# Mutating a minibinder against an NFACT RNA-binding domain-containing protein

Our target was an NFACT RNA-binding domain-containing protein from Candidatus Pacearchaeota.

Target sequence: MADLKKFRCFSTSNGKLVAGGKSAEQNEELLKKHLDRENIVLHTAMPGSPFCIIKAKKREILKQDIKEAAVFCAKYSQAWKKSKNKKDIEVHYFLGSDIFKTKDMKLGTFGVKKFRKITAKKEDIESF

Starting minibinder: NADHMLVYPPLGEDGNIVPIAVPPFTDEQMREFVRLLRAMTPEQLEELQERGERVTIEDARRVLAQ

In silico complex, binder last:
């Protein structure tokens, strides 16, 4: 297992490791060097979000893992930290395999063919 | 399952990125859209992002031509 200690990390209640970038450089490194096709990637729908990865195979990832990872992603987003009136935060998530890449595309700009939405509830973010 | 796709523009130094919601693109359309974004200035990218959801290739071409 790659050493992820530099990233912001937590383990879900089901034992899945989640890693989040703490800066633009870490977000890029996480996506370039630590993303497998069957991992789930999360990013809020708002600016200033970490990219977060659930480091597990898709078939092992439970919905509760995604819910907890979404709360983690939202907790460390600028949309949450700088908000005067805390509110629920919409989070996008997708599989590494749903990232659209070509030989000419570098990670700095990429498309996602398929994604889903999950709401990180204010109460869950506050208690995280 | 969303009724649109996402495109993440280039990651900036501050990491302040907004995904762009687009209609379901074919692979060819996605390649073209990404090419257009890479040619844009930061001001053009910001204008495009302010258009909201379902940003089309024609929207991107119009912004780039300005």
């Amino acid at each position: 297992m790659a050493d992820l200690k530099k990233f912001r990390c937590f383990s879900t209640s089901n034992g899945k490791l989640v890693a989040g970038g703490k800066s633009a450089e870490q977000n890029e490194e996480l996506l370039k060097k630590h993303l497998d096709r069957e991992n789930i990637v999360l990013h809020t729908a708002m600016p200033g979000s970490p990219f977060c990865i659930i480091k597990a195979k898709k078939r092992e990832i439970l919905k509760q893992d995604i819910k907890e990872a979404a709360v983690f992603c939202a907790k460390y987003s600028q949309a949450w930290k700088k908000s005067k009136n805390k509110k629920d935060i919409e989070v996008h998530y997708f599989l590494g395999s749903d990232i659209f890449k070509t030989k000419d595309m570098k990670l700095g700009t990429f498309g996602v063919k398929k994604f889903r939405k999950i709401t990180a509830k204010k109460e869950d973010i506050e208690s995280f | 399952n969303a009724d649109h796709m996402l495109v993440y523009p280039p990651l900036g130094e501050d990491g302040n990125i907004v995904p762009i919601a687009v209609p379901p693109f074919t692979d060819e359309q996605m390649r073209e859209f990404v090419r257009l974004l890479r040619a844009m200035t930061p001001e053009q990218l910001e204008e495009l992002q302010e258009r909201g959801e379902r940003v089309t290739i024609e929207d991107a071409r119009r912004v780039l031509a300005q």

Every structure and outcome here was computed, and none was measured in the laboratory.

## 1. H4T/R38N/T41S

Our first mutant, H4T/R38N/T41S, was predicted to leave binding about the same. In the binder's first helix, R38 had rested against target T109, whereas the shorter asparagine formed backbone hydrogen bonds at D104 and K106. Threonine at binder position 4 kept histidine's contact with target F115, and neither residue at 41 touched the target steadily. The starting design remained our standard of comparison, the reference.

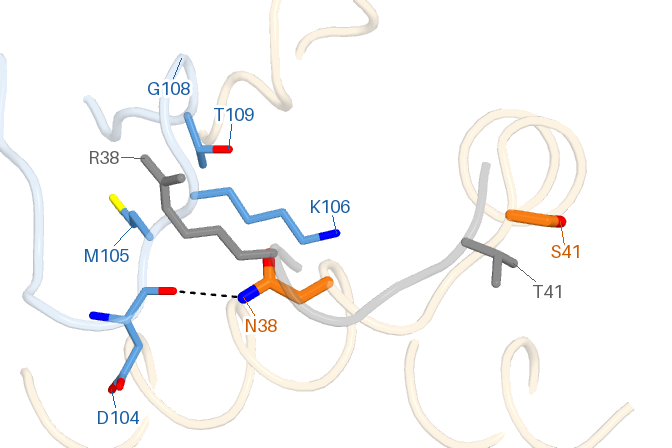
R38N and T41S near target D104, K106 and T109, with old side chains gray, new ones orange and target residues blue. Dashes in these pictures mark polar contacts in a single prediction; the text goes by what most predictions agree on, which may be fewer bonds.

## 2. I17T/V18I/R38N

I17T/V18I/R38N was predicted to strengthen binding greatly, and it became the reference. On the binder's second strand, I17 had only grazed the target. Threonine settled against target H43 and F51, hydrogen bonding to H43 and to the backbone of G48 and S49. Binder I18 lay on target P47, as valine had, and N38 again bonded to the D104 backbone. A small polar residue may suit that exposed backbone better than isoleucine, but the three mutations arrived together and share the credit.

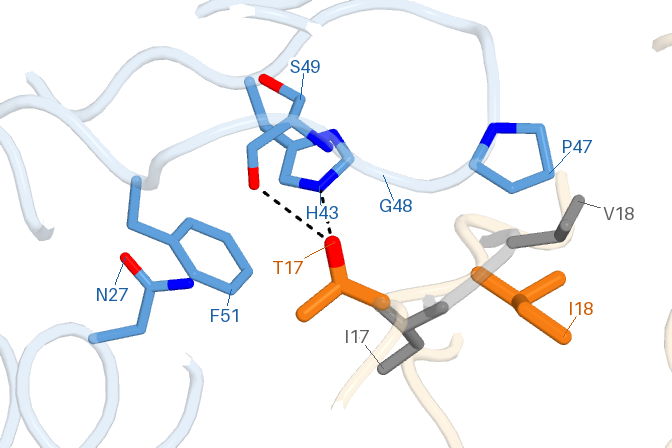
I17T and V18I beside target H43, P47, G48, S49 and F51.

## 3. L6I/A21K

With L6I/A21K, predicted binding weakened, so the reference stood. L6, on the binder's first strand, had nestled among target H92, F94, V112 and F115. Isoleucine kept the backbone hydrogen bond to V112 but packed against only H92 and F115. Binder K21 reached H92 and F115 too, while bringing its positive charge near target K117. Either branching close to the backbone at 6 or repulsion at 21 could have been responsible.

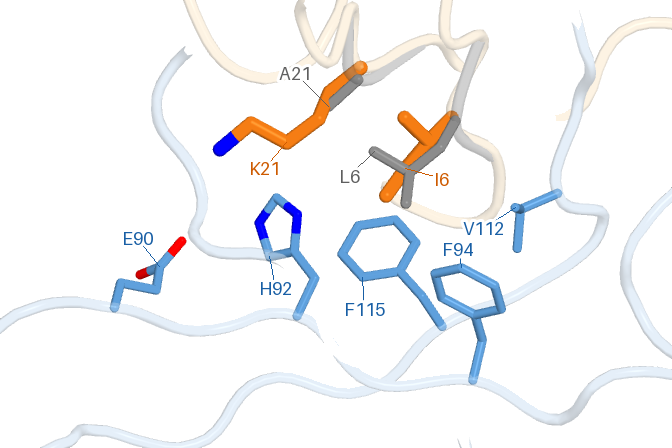
L6I and A21K among target H92, F94, V112 and F115.

## 4. H4R/P19M/V34D

H4R/P19M/V34D was predicted to weaken binding severely and was discarded. It could not be placed reliably on the target, so we have only the old contacts to go on. Binder H4 had touched target F115, P19 had fitted against H43, A45 and M46, and V34 had leaned on M105. An aspartate facing that methionine, and near the acidic D104, is a plausible culprit, though the other mutations cannot be cleared.

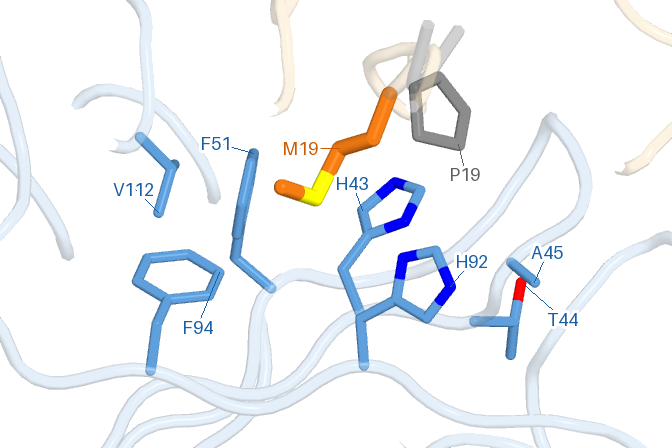
P19M with target H43, A45, F51 and H92.

## 5. H4F/P19G

A large drop in predicted binding followed H4F/P19G, and we kept the reference. Phenylalanine at binder position 4 only brushed target F115. Glycine at 19 gave up proline's packing against target H43, A45 and M46, and the bond from binder N16 to the target's G48 backbone disappeared. Proline may both fill this spot and stiffen the strand, although position 4 changed in both mutants that replaced it.

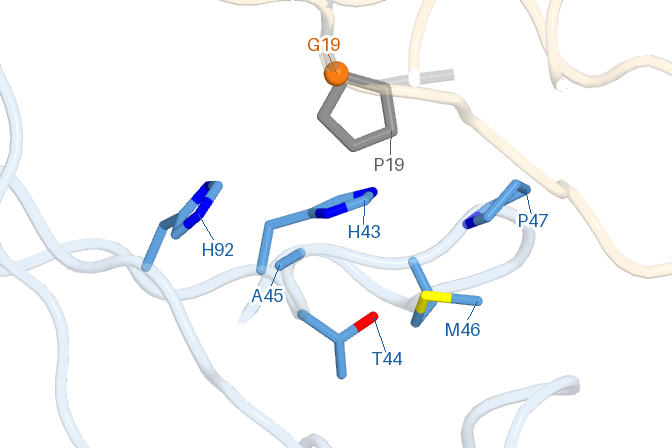
P19G beside target H43, A45, M46 and P47.

## 6. L6Y/T17I/R31L

L6Y/T17I/R31L was also predicted to weaken binding sharply, and none of it was carried forward. No trustworthy bound structure emerged. Tyrosine may have been too bulky for the space L6 occupied between target H92, F94, V112 and F115. Meanwhile, binder position 17 lost the hydroxyl available for hydrogen bonding, and helix position 31 lost an arginine that had lain against the target's acidic D104. We cannot separate these effects.

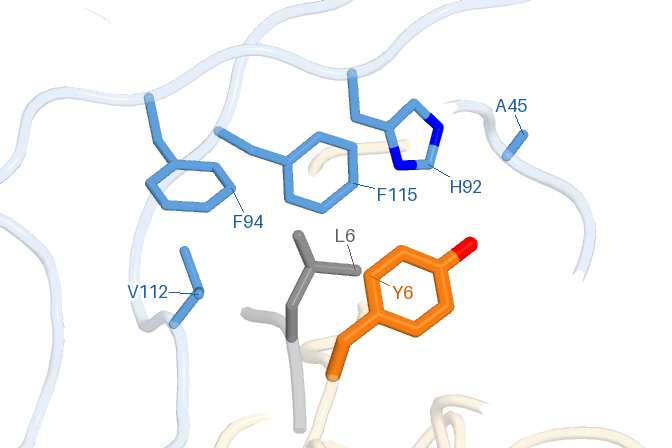
L6Y with target H92, F94, V112 and F115.

## 7. M5F/V7Y/Y8K

For M5F/V7Y/Y8K, the prediction was much weaker binding, leaving the reference unchanged. These mutations rewrote the middle of the binder's first strand, and the mutant had no dependable placement. M5 had touched target F100 and K113, while V7 had made little contact. Y8 had sat among target H43, F51, F94, F110 and V112, with its backbone bonded to F110. Putting a charged lysine into that largely aromatic pocket seems the likeliest problem, though it was never tested alone.

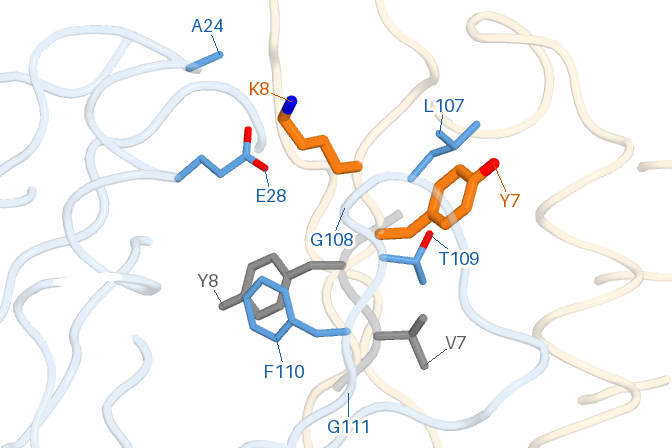
V7Y and Y8K, laid onto the earlier design's pose, near target T109, F110 and G111.

## 8. L6T/I18V

L6T/I18V was predicted to weaken binding and was set aside. Binder T6 preserved the backbone bond to target V112, but its side chain packed only on F115, losing H92, F94 and V112. Valine at 18 still met target P47. That points tentatively to position 6, where threonine, like isoleucine, branches early and may lack the shape to reach into the site.

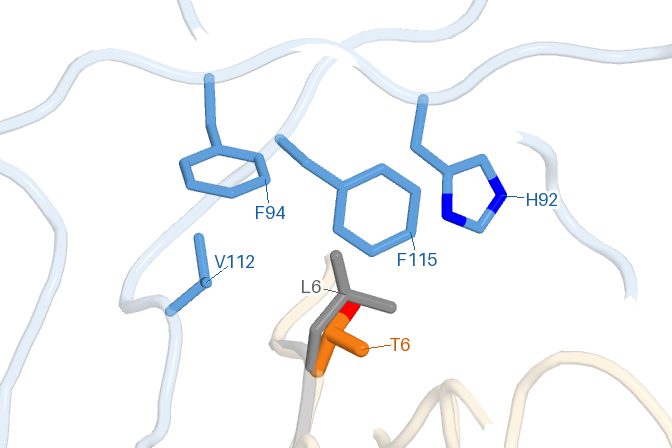
L6T facing target H92, F94, V112 and F115.

## 9. P9K

The single mutation P9K was predicted to strengthen binding, giving us a new reference. Proline, in the binder's first strand, had hardly met target T109, and lysine now lay against it. Proline is generally awkward within a paired strand, so its removal may have mattered more than the added charge. Notice that binder T17 lost its contacts with target H43, and N16 its bond to G48, so the improvement did not need them.

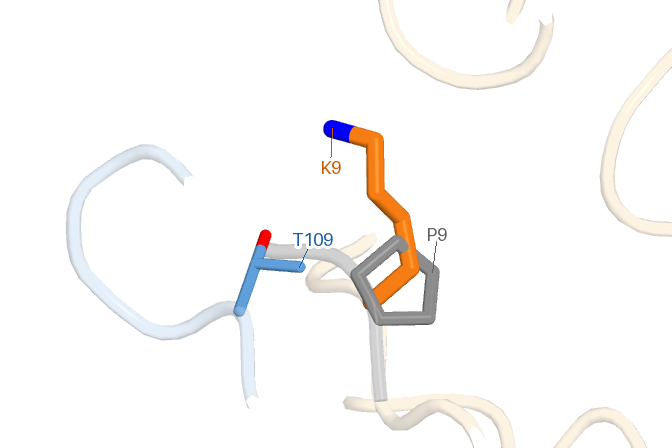
P9K next to target T109.

## 10. L6R/N38F/E53L

L6R/N38F/E53L weakened predicted binding substantially and was dropped. Binder R6 held the backbone bond to target V112 but no longer packed on H92 or V112. F38 exchanged the hydrogen bond to target D104 for packing on M105, K106 and T109. In a binder loop, L53 abandoned the salt bridge to target K117. Adding a positive charge at 6 while removing a negative one at 53 may have been costly near that lysine.

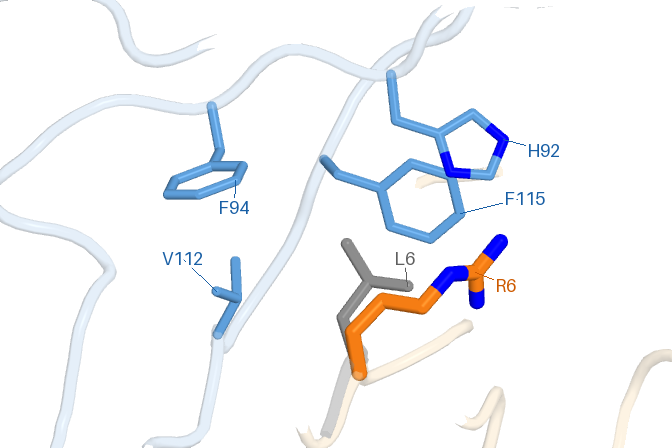
L6R among target H92, F94, V112 and F115.

## 11. L6Q

L6Q on its own made no appreciable difference to predicted binding, so leucine stayed. Glutamine lost the packing on target V112, but kept the backbone bond and the F115 contact, and hydrogen bonded to H92. That new bond may have paid for the lost packing. Binder position 6 therefore tolerated polarity, at least from an uncharged side chain with roughly leucine's reach.

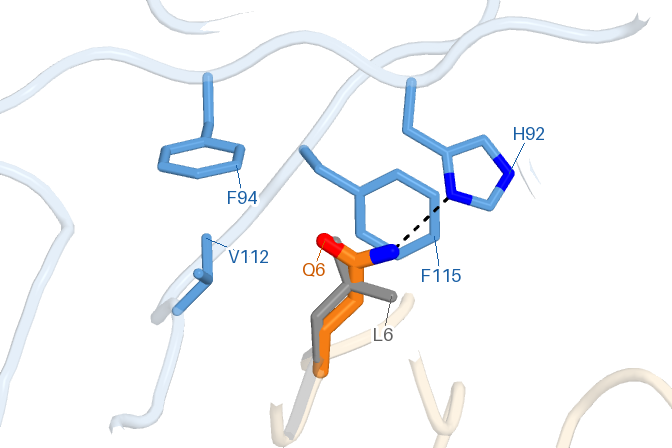
L6Q with target H92, F94, V112 and F115.

## 12. K9I/Q49R

Predicted binding held roughly level with K9I/Q49R, and the reference was retained. Binder I9 only skimmed target T109. In the binder's second helix, R49 replaced glutamine's hydrogen bond to the target's A45 backbone with packing on M46 and P47. Unless the mutations offset each other, this supports the idea that losing proline at 9 mattered more than gaining lysine.

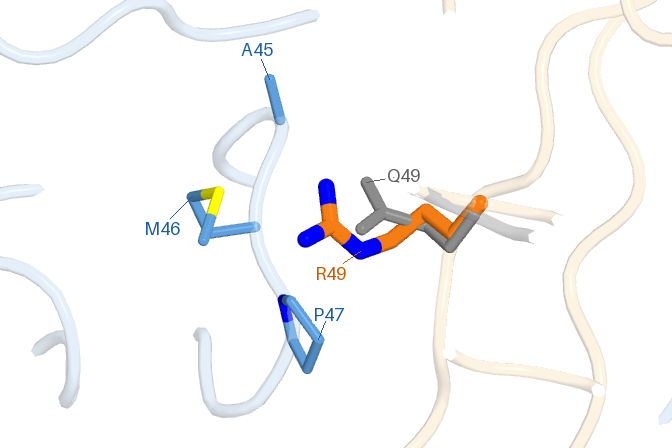
Q49R beside target A45, M46 and P47.

## 13. N38G

N38G was predicted to leave binding essentially unchanged and was not adopted. Binder N38 had bonded to the backbone of target D104 and touched K106, whereas glycine made no lasting contact. Binder R31 took up a contact with D104 as V34 lost one. So an attractive hydrogen bond proved dispensable, which suggests that R38N contributed little through that bond in the second mutant.

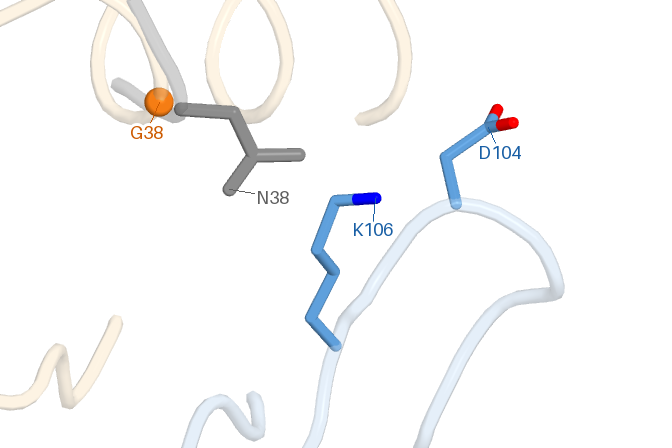
N38G near target D104 and K106.

## 14. A21V/V34I

A21V/V34I was predicted to strengthen binding and took over as the reference. On the binder's second strand, A21 had scarcely reached target F115, and valine now packed against the ring. In the first helix, I34 kept valine's partners, target D104 and M105, while binder Q49 gained contact with target P47. Each mutation added a little nonpolar bulk, probably tightening the fit, though we cannot say which mattered more.

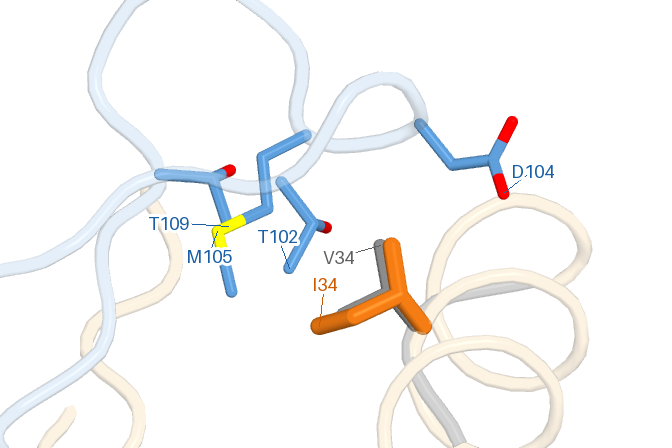
V34I with target T102, D104, M105 and T109.

## 15. I34Y

I34Y alone was predicted to weaken binding greatly, so isoleucine stayed. Tyrosine kept target M105, left D104, reached T109 and F110, and hydrogen bonded to the backbone of F110 and G111. Elsewhere, however, binder M30 lost target M105, N38 lost its bond to D104, and Q49 lost P47. The large ring probably shifted the helix out of its fit, a cost the new bonds did not repay.

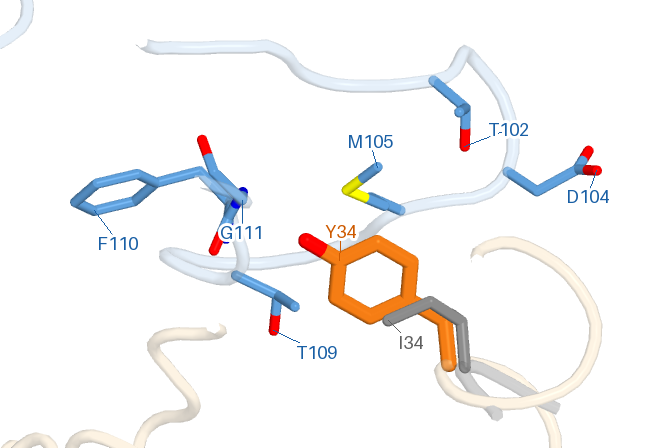
I34Y among target D104, M105, T109, F110 and G111.

## 16. H4T/P24K

H4T/P24K had little effect on predicted binding, and the reference stood. Binder H4 had rested on target F115, while threonine only glanced off K113, K114 and F115. Neither proline nor lysine at loop position 24 engaged the target steadily. As in the first mutant, threonine at 4 appeared to be tolerated.

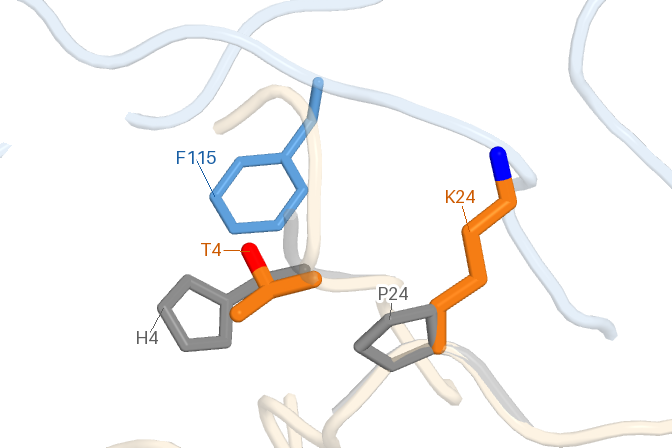
H4T and P24K, shown with target F115.

## The resulting design and what the target wants

The best design was the fourteenth mutant, carrying P9K/I17T/V18I/A21V/V34I/R38N relative to the start. It had a confidently modelled interface and was predicted to bind far more strongly than the starting design.

Final sequence: NADHMLVYKPLGEDGNTIPIVVPPFTDEQMREFIRLLNAMTPEQLEELQERGERVTIEDARRVLAQ

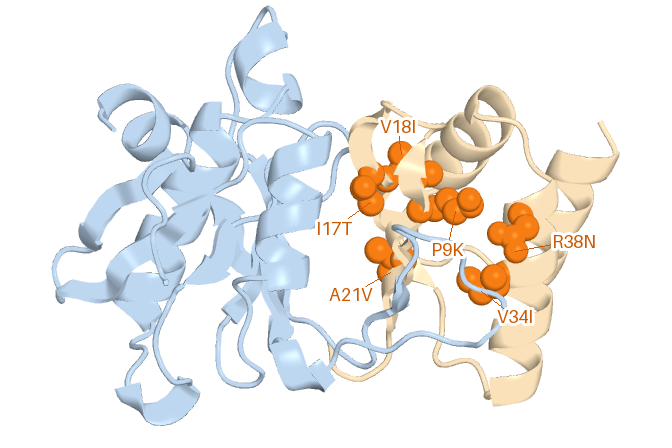
The whole final complex, with the target pale blue, the binder pale orange and side chains that differ from the start as orange spheres.

So what did the predictions favor? At the center was a binder strand paired with target F110 and V112, with Y8 in the aromatic pocket and leucine, or equally glutamine, at 6. Lysine beat proline at 9, and isoleucine also seemed acceptable there. Along the second strand, the favored combination was T17 against target F51, I18 against P47, P19 against H43 and its neighboring loop, and V21 against F115. The first helix did best with a medium-sized aliphatic residue at 34, joining M30 against target M105. Binder E53 supplied a salt bridge to target K117, while position 38 needed no side chain at all.

The clearest thing to avoid was tyrosine at 34. With less certainty, because other mutations came along, the predictions disfavored early-branching, bulky or positive residues at 6, charge at 8, 21 or 34, and replacing P19. Overall, they favored an intact strand pairing surrounded by snug, modestly sized side chains, and extra hydrogen bonds alone were no guarantee of improvement.